Q: The target is a C-type lectin domain-containing protein from Clupeocephala, possibly a single domain of it: MQKGEANVSALTSTIVKLQQESKRLQEEKEALKANLTAIMASKGTAKPPAACPTDWRLFNNSCYLISSVRANWEGGQAYCQDRGAHLAIILTAEEQTFLWDLLPRGHWNSFWFGITDGETEDVWKWIDGSPLVGGFWEENEPNNHINEDCGYIIKTRVLTRVATKSWYDAPCFMSMPFICEKKLGS

The starting minibinder is: MSKKLIELINQLAAVKNYLSKVIDRAKSEGGFDEKDQEQYDEITEMMYEKIEELEKEIAKEMAQ

A model of the two together, with the target as the first chain:
Amino acid sequence: MQKGEANVSALTSTIVKLQQESKRLQEEKEALKANLTAIMASKGTAKPPAACPTDWRLFNNSCYLISSVRANWEGGQAYCQDRGAHLAIILTAEEQTFLWDLLPRGHWNSFWFGITDGETEDVWKWIDGSPLVGGFWEENEPNNHINEDCGYIIKTRVLTRVATKSWYDAPCFMSMPFICEKKLGS
Amino acid sequence: MSKKLIELINQLAAVKNYLSKVIDRAKSEGGFDEKDQEQYDEITEMMYEKIEELEKEIAKEMAQ
């Protein structure tokens, strides 16, 4: 009985702390929203809101391009860089699902994105050098452990396949289309 | 064994692994239309050409 009351008191104190943190984060969110509104207002007569270039698709604060041309992984990165972008960095299931929904279905429609194990075999890093945490790999992928490998996405005609299990590895010198990403307004 | 020969052998193994994935996907997924077959033929032809190229380079390197 007294042990149960002590446990309830400890949980109550923890709940209060979490509620305080949640309130603080909400206040920060509203302050950032207000700052964004003020920034947009100060630019309203001189500059329109930023938009993605023609043929690029907006998700959150980034613009994405699905290439109509093929290249090896490094060539795809160079193509993206010429446009102020980079091969896509995919950090969330929501981002992955958005990109998946854009891809054309096809058993052979493979698309490079910005991940490689080329510096250290089996150590996957994003094009910006940050380490991969998790990923949306297909079962038993990645599975090429010998050569420099890069990541690609496939959206097959099999309707039961899902966006979050669609990554594969291949030798970086193989040619395929690719996905570019850049920040909105860059 | 030279560094070049090791690199070539590793590239050959990597291409064969990728080709195996392409073939396994073709076997395990149904509903190929004519467009799918054309893409499969193009992809596999590129890979067989790369394999032949690597095999020739390996043979040349081993003859030295």

A: Every structure and outcome here comes from a prediction model, not from laboratory measurement.

Q: Round 1 makes p.Val15Asp and p.Asp36Asn in the binder, which ends at residue 64, so higher numbers are always the target's. Val15, in helix 1, rests on Phe173. Asp36, in helix 2, touches His107, hydrogen-bonds to Trp108 and forms a salt bridge with Arg157. What happens?

A: The variant ranks far below the starting design, with no reliable placement on the target. A charge beside Phe173 and the loss of a salt bridge could both hurt.

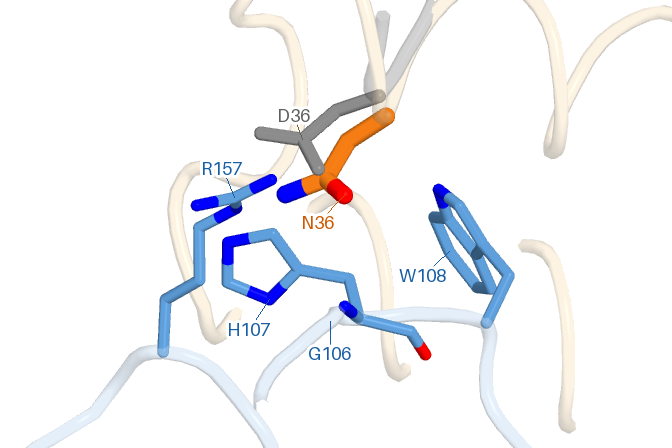
p.Asp36Asn near the target's His107, Trp108 and Arg157, overlaid on the earlier pose, with the old side chain gray, the new orange and target residues blue. Throughout, dashed lines are the polar contacts of just the one model drawn; the discussion ignores those that don't recur across predictions.

Q: Round 2 combines p.Val15Ile, p.Glu29Arg and p.Gln39Thr. Val15 meets Phe173, Glu29 lies against His107, Thr156 and Val158 and pairs with Arg161, and Gln39 touches Trp108 and hydrogen-bonds to Asn109.

A: This one is less likely to bind, by the model, and its position is uncertain. Arg29 may repel Arg161, and threonine may not reach Asn109.

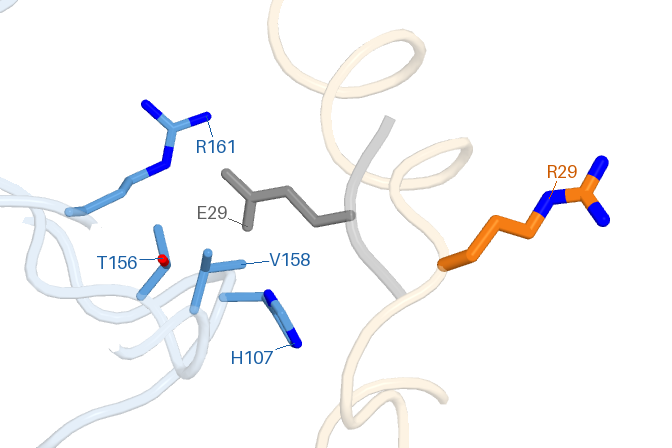
p.Glu29Arg overlaid on the earlier pose, beside His107, Thr156, Val158 and Arg161.

Q: Round 3 joins p.Glu29Arg to p.Gln11Asp and p.Phe32Ala. Gln11 touches Phe173, while Phe32, in the loop between the helices, covers His107 and Trp108.

A: They are predicted to diminish binding sharply, leaving no dependable pose. Losing the ring at 32 plausibly compounds the charge reversal at 29.

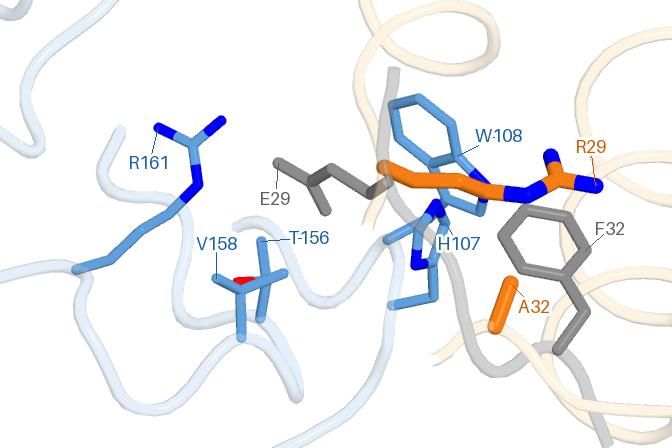
p.Glu29Arg and p.Phe32Ala with His107, Trp108 and Arg161.

Q: What of round 4, with p.Asn10Leu, p.Ala14Lys and p.Asp36Gly? Asn10 touches Ile146, Ala14 sits against Pro171 with a backbone hydrogen bond to Asn144, and Asp36 holds Arg157.

A: It ranks lower, and the model cannot settle on a complex. Lysine may crowd Pro171, while glycine forfeits the salt bridge.

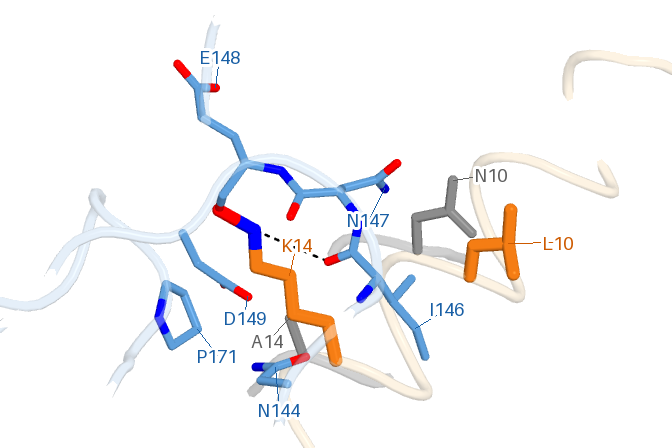
p.Ala14Lys and p.Asn10Leu near Asn144, Ile146 and Pro171.

Q: Round 5 brings p.Asn17Phe and p.Glu29Trp to helix 1. Asn17 hydrogen-bonds to Asn143, and Glu29 pairs with Arg161.

A: The variant is more likely to bind, by the model, and becomes the parent sequence. Phe17 lies on Asn143 and Asn144. Trp29 gives up the salt bridge but extends its contacts to Ile154 and Tyr168, and the binder's Arg25 gains a salt bridge with Glu141. Broader nonpolar burial may explain the gain, though neither mutation is tested alone.

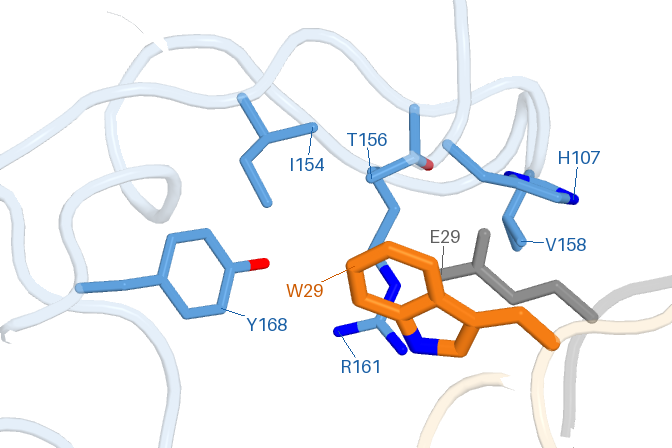
p.Glu29Trp among His107, Ile154, Thr156, Val158, Arg161 and Tyr168.

Q: Round 6 alters the loop with p.Gly30Leu, p.Gly31Leu and p.Asp33Glu. Gly30's backbone hydrogen-bonds to His107, Gly31 grazes His107 and Arg157, and Asp33 pairs with Arg157.

A: It ranks below the parent sequence. Those contacts survive, but Trp29 loses Ile154 and Tyr168, perhaps because the altered loop shifts the end of helix 1.

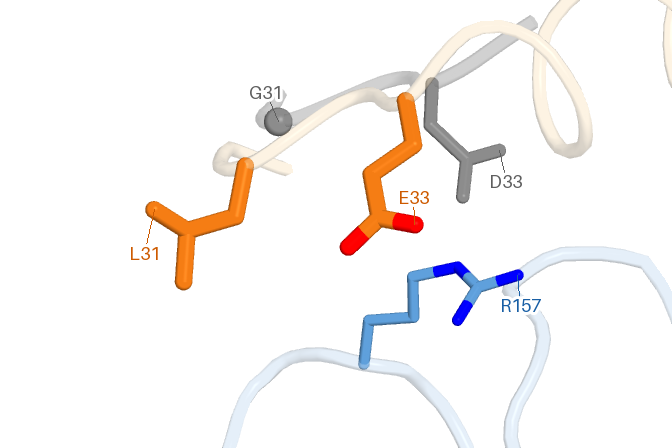
p.Asp33Glu and p.Gly31Leu beside Arg157.

Q: Round 7 places p.Tyr40Trp and p.Met47Glu in helix 2, where Tyr40 leans on Trp108 and Met47 on Met174.

A: Predicted binding is essentially unchanged, so the parent sequence stays. Both new side chains keep the same partners, and gains and losses elsewhere appear to cancel.

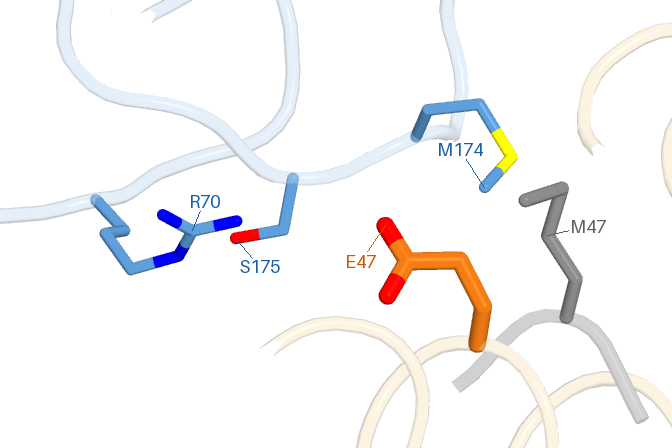
p.Met47Glu near Arg70, Met174 and Ser175.

Q: Round 8 has p.Glu7Pro, p.Ala26Asp and p.Asp36Gly. Glu7 only brushes Asn147, Ala26 nestles against Trp108, and Asp36 engages His107, Trp108 and Arg157.

A: The design ranks much lower. Pro7 has no lasting partner, Asp26 hardly reaches Trp108, and Gly36 keeps just a slight touch on His107. The grip around Trp108 and Arg157 probably loosens, and proline may disturb helix 1.

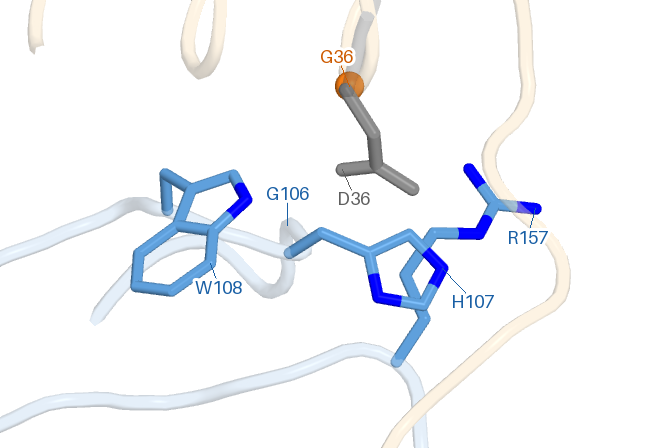
p.Asp36Gly with Gly106, His107, Trp108 and Arg157.

Q: In round 9 come p.Ala14Val, p.Phe17Leu and p.Phe32Ala. Ala14 touches Ile146 and Pro171, Phe17 covers Asn143 and Asn144, and Phe32 covers His107 and Trp108.

A: Together they are predicted to diminish binding. Val14 adds Asn147, but Leu17 and Ala32 scarcely meet the target, and the binder's Tyr18 loses Tyr152. The lost packing likely outweighs the gain.

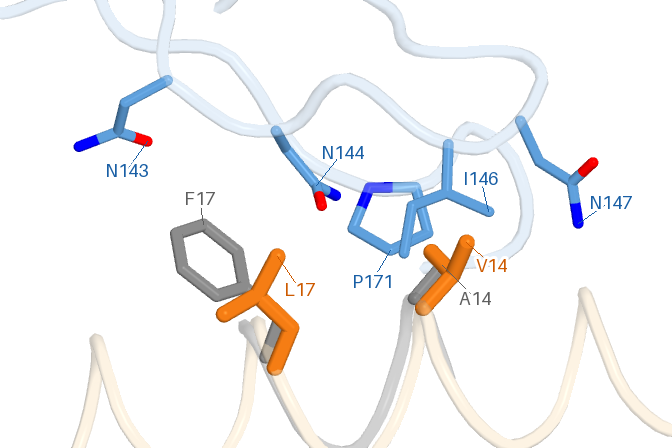
p.Ala14Val and p.Phe17Leu near Asn143, Asn144, Ile146 and Pro171.

Q: Round 10 makes p.Arg25Leu and p.Asp33Asn. Arg25 lies along Trp108 and Tyr168, pairs with Glu141 and hydrogen-bonds to Tyr152. Asp33 pairs with Arg157.

A: By the model, binding becomes far less likely, and no convincing arrangement emerges. Each mutation removes a charged partner, and leucine cannot make arginine's hydrogen bond, which may account for it.

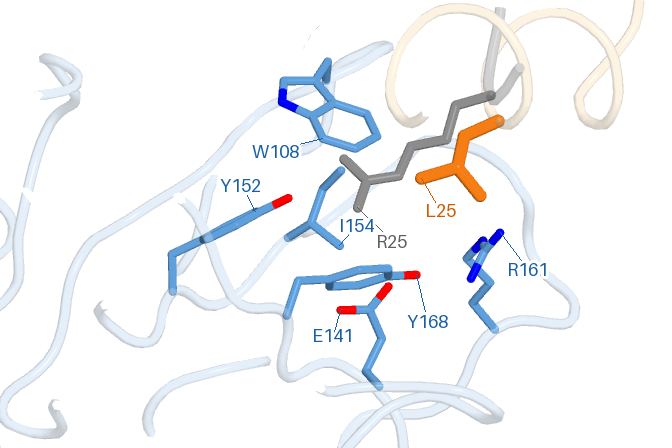
p.Arg25Leu with Trp108, Glu141, Tyr152 and Tyr168.

Q: And round 11, with p.Gly30His and p.Asp36Met? Gly30 bonds to His107 through its backbone, and Asp36 ties together His107, Trp108 and Arg157.

A: It ranks far lower, without a trustworthy pose. Every variant replacing Asp36 has lost ground, suggesting that its carboxylate matters, although other mutations always accompany the change.

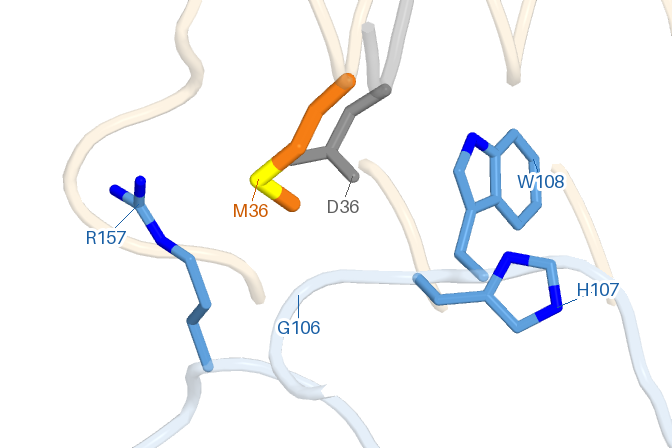
p.Asp36Met beside Gly106, His107, Trp108 and Arg157.

Q: Round 12 pairs p.Ala14Leu with p.Tyr18Trp. Ala14 meets Ile146 and Pro171, and Tyr18, a helical turn away, sits among Tyr152, Ala170, Pro171 and Met174.

A: The pair is predicted to diminish binding greatly, and the binder's position is unresolved. Enlarging both neighbours may overfill the space around Pro171.

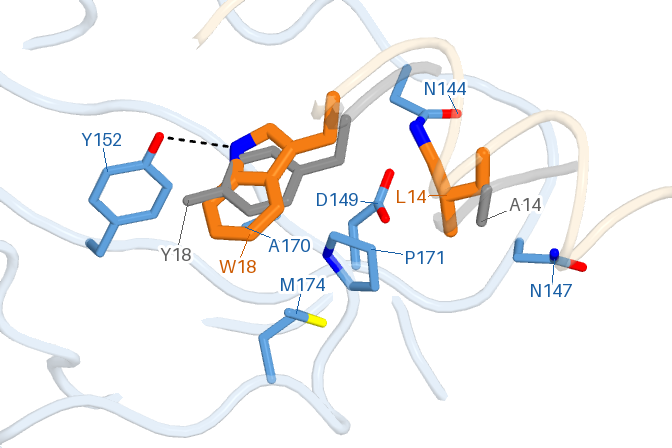
p.Tyr18Trp and p.Ala14Leu near Tyr152, Ala170, Pro171 and Met174.

Q: Round 13 uses p.Ala14Met, p.Phe17His and p.Tyr18Phe. Ala14 and Tyr18 flank Pro171, and Phe17 lies over Asn143 and Asn144.

A: The ranking is lower. Met14 trades Ile146 for Asn147 and Phe173, His17 hydrogen-bonds to Asn143's backbone, and Phe18 keeps tyrosine's neighbours. The binder's Gln11 loses Phe173, but these contacts offer no clear explanation.

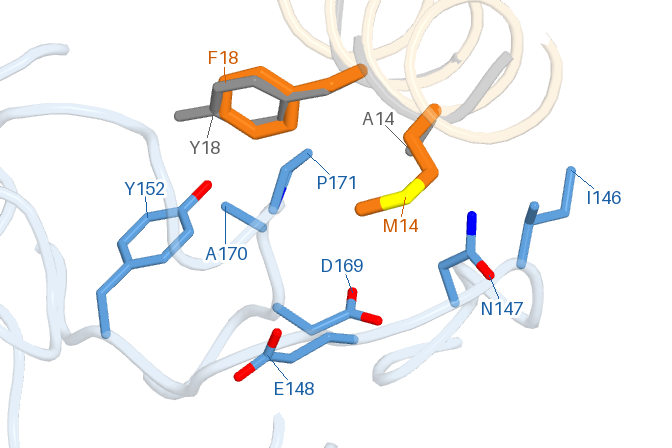
p.Tyr18Phe and p.Ala14Met with Asn147, Tyr152, Ala170 and Pro171.

Q: Round 14 introduces p.Ala14Asp and p.Tyr18Val, again where the old residues flank Pro171.

A: This variant is much less likely to bind, by the model, which finds no firm placement. Asp14 may be repelled by Glu148 and Asp149, and valine is probably too small to replace the ring.

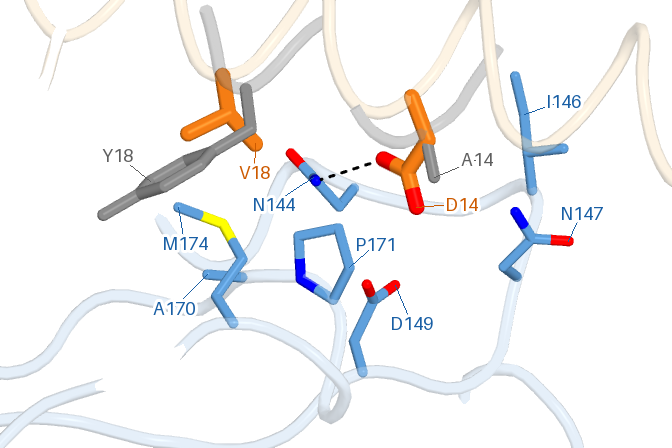
p.Tyr18Val and p.Ala14Asp near Asp149, Ala170, Pro171 and Met174.

Q: Round 15 makes p.Ala14Asn and p.Phe17Gln. Ala14 rests on Ile146 and Pro171, and Phe17 on Asn143 and Asn144.

A: They are predicted to boost binding, and both enter the parent sequence. Asn14 keeps alanine's contacts and hydrogen-bonds to Asn144, Asp149 and the backbones of Ile146 and Glu148. Gln17 touches Asn144 and Ile146 and bonds to His145's backbone. Neutral amides seem to suit this polar loop: unlike aspartate, they donate hydrogen bonds and carry no repelling charge. The two share the credit.

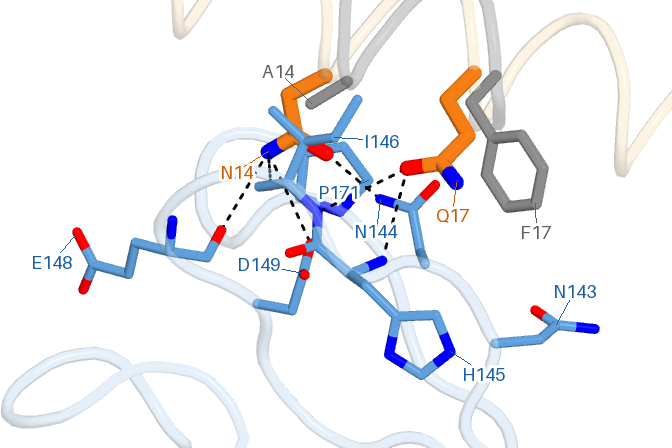
p.Ala14Asn and p.Phe17Gln with Asn144, His145, Ile146, Glu148 and Asp149.

Q: Round 16 combines p.Gly31Leu, p.Glu38Lys and p.Met46Gln. Gly31's backbone now hydrogen-bonds to Arg157. In helix 2, Glu38 has no regular target partner, and Met46 touches Met174 and Ser175.

A: The variant ranks higher, and all three mutations are kept. Leu31 reaches Trp108, though the binder's Phe32 leaves it, and Lys38 stays clear of the target. Gln46 keeps methionine's contacts and adds a hydrogen bond to Ser175's backbone. That bond may help, as may Leu31, but the same leucine was part of the loss in round 6, so context probably matters.

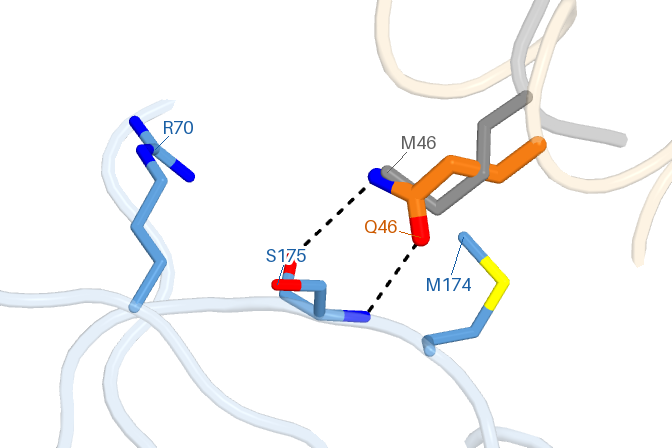
p.Met46Gln beside Arg70, Met174 and Ser175.

Q: Which design is best overall?

A: The round 16 design, which ranks far above the start and has a confidently predicted interface. It carries p.Ala14Asn, p.Asn17Gln, p.Glu29Trp, p.Gly31Leu, p.Glu38Lys and p.Met46Gln: MSKKLIELINQLANVKQYLSKVIDRAKSWGLFDEKDQKQYDEITEQMYEKIEELEKEIAKEMAQ

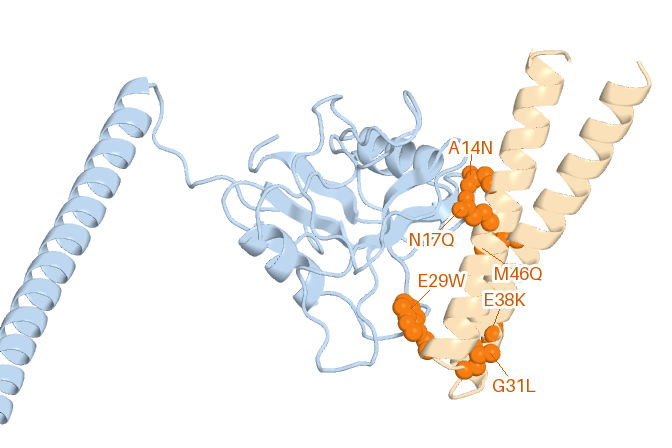
The final complex, with the target pale blue, the binder pale orange and side chains that differ from the start as orange spheres.

Q: What does this target want from a binder?

A: The predictions favor neutral amides at binder positions 14 and 17, facing the target's loop from Asn143 to Asp149, and tyrosine at 18 against Pro171. Lys21 pairs with Glu141 and Asp169, while Arg25 bonds to Tyr152. The target's Trp108 is enclosed by the binder's Val22, Ala26, Leu31, Tyr40 and Ile43. Nearby, the favored choices are tryptophan at 29, phenylalanine at 32 and aspartate at 36 for Arg157. Farther along, Val15 meets Phe173 and Gln46 bonds to Ser175, while 40 and 47 tolerate the changes tried.

Since mutations always come in groups, the cautions are inferences. The predictions argue against charged or larger hydrophobic residues at 14, aspartate at 15 or 26, arginine at 29, alanine at 32, and replacing Tyr18, Arg25, Gly30 or Asp36.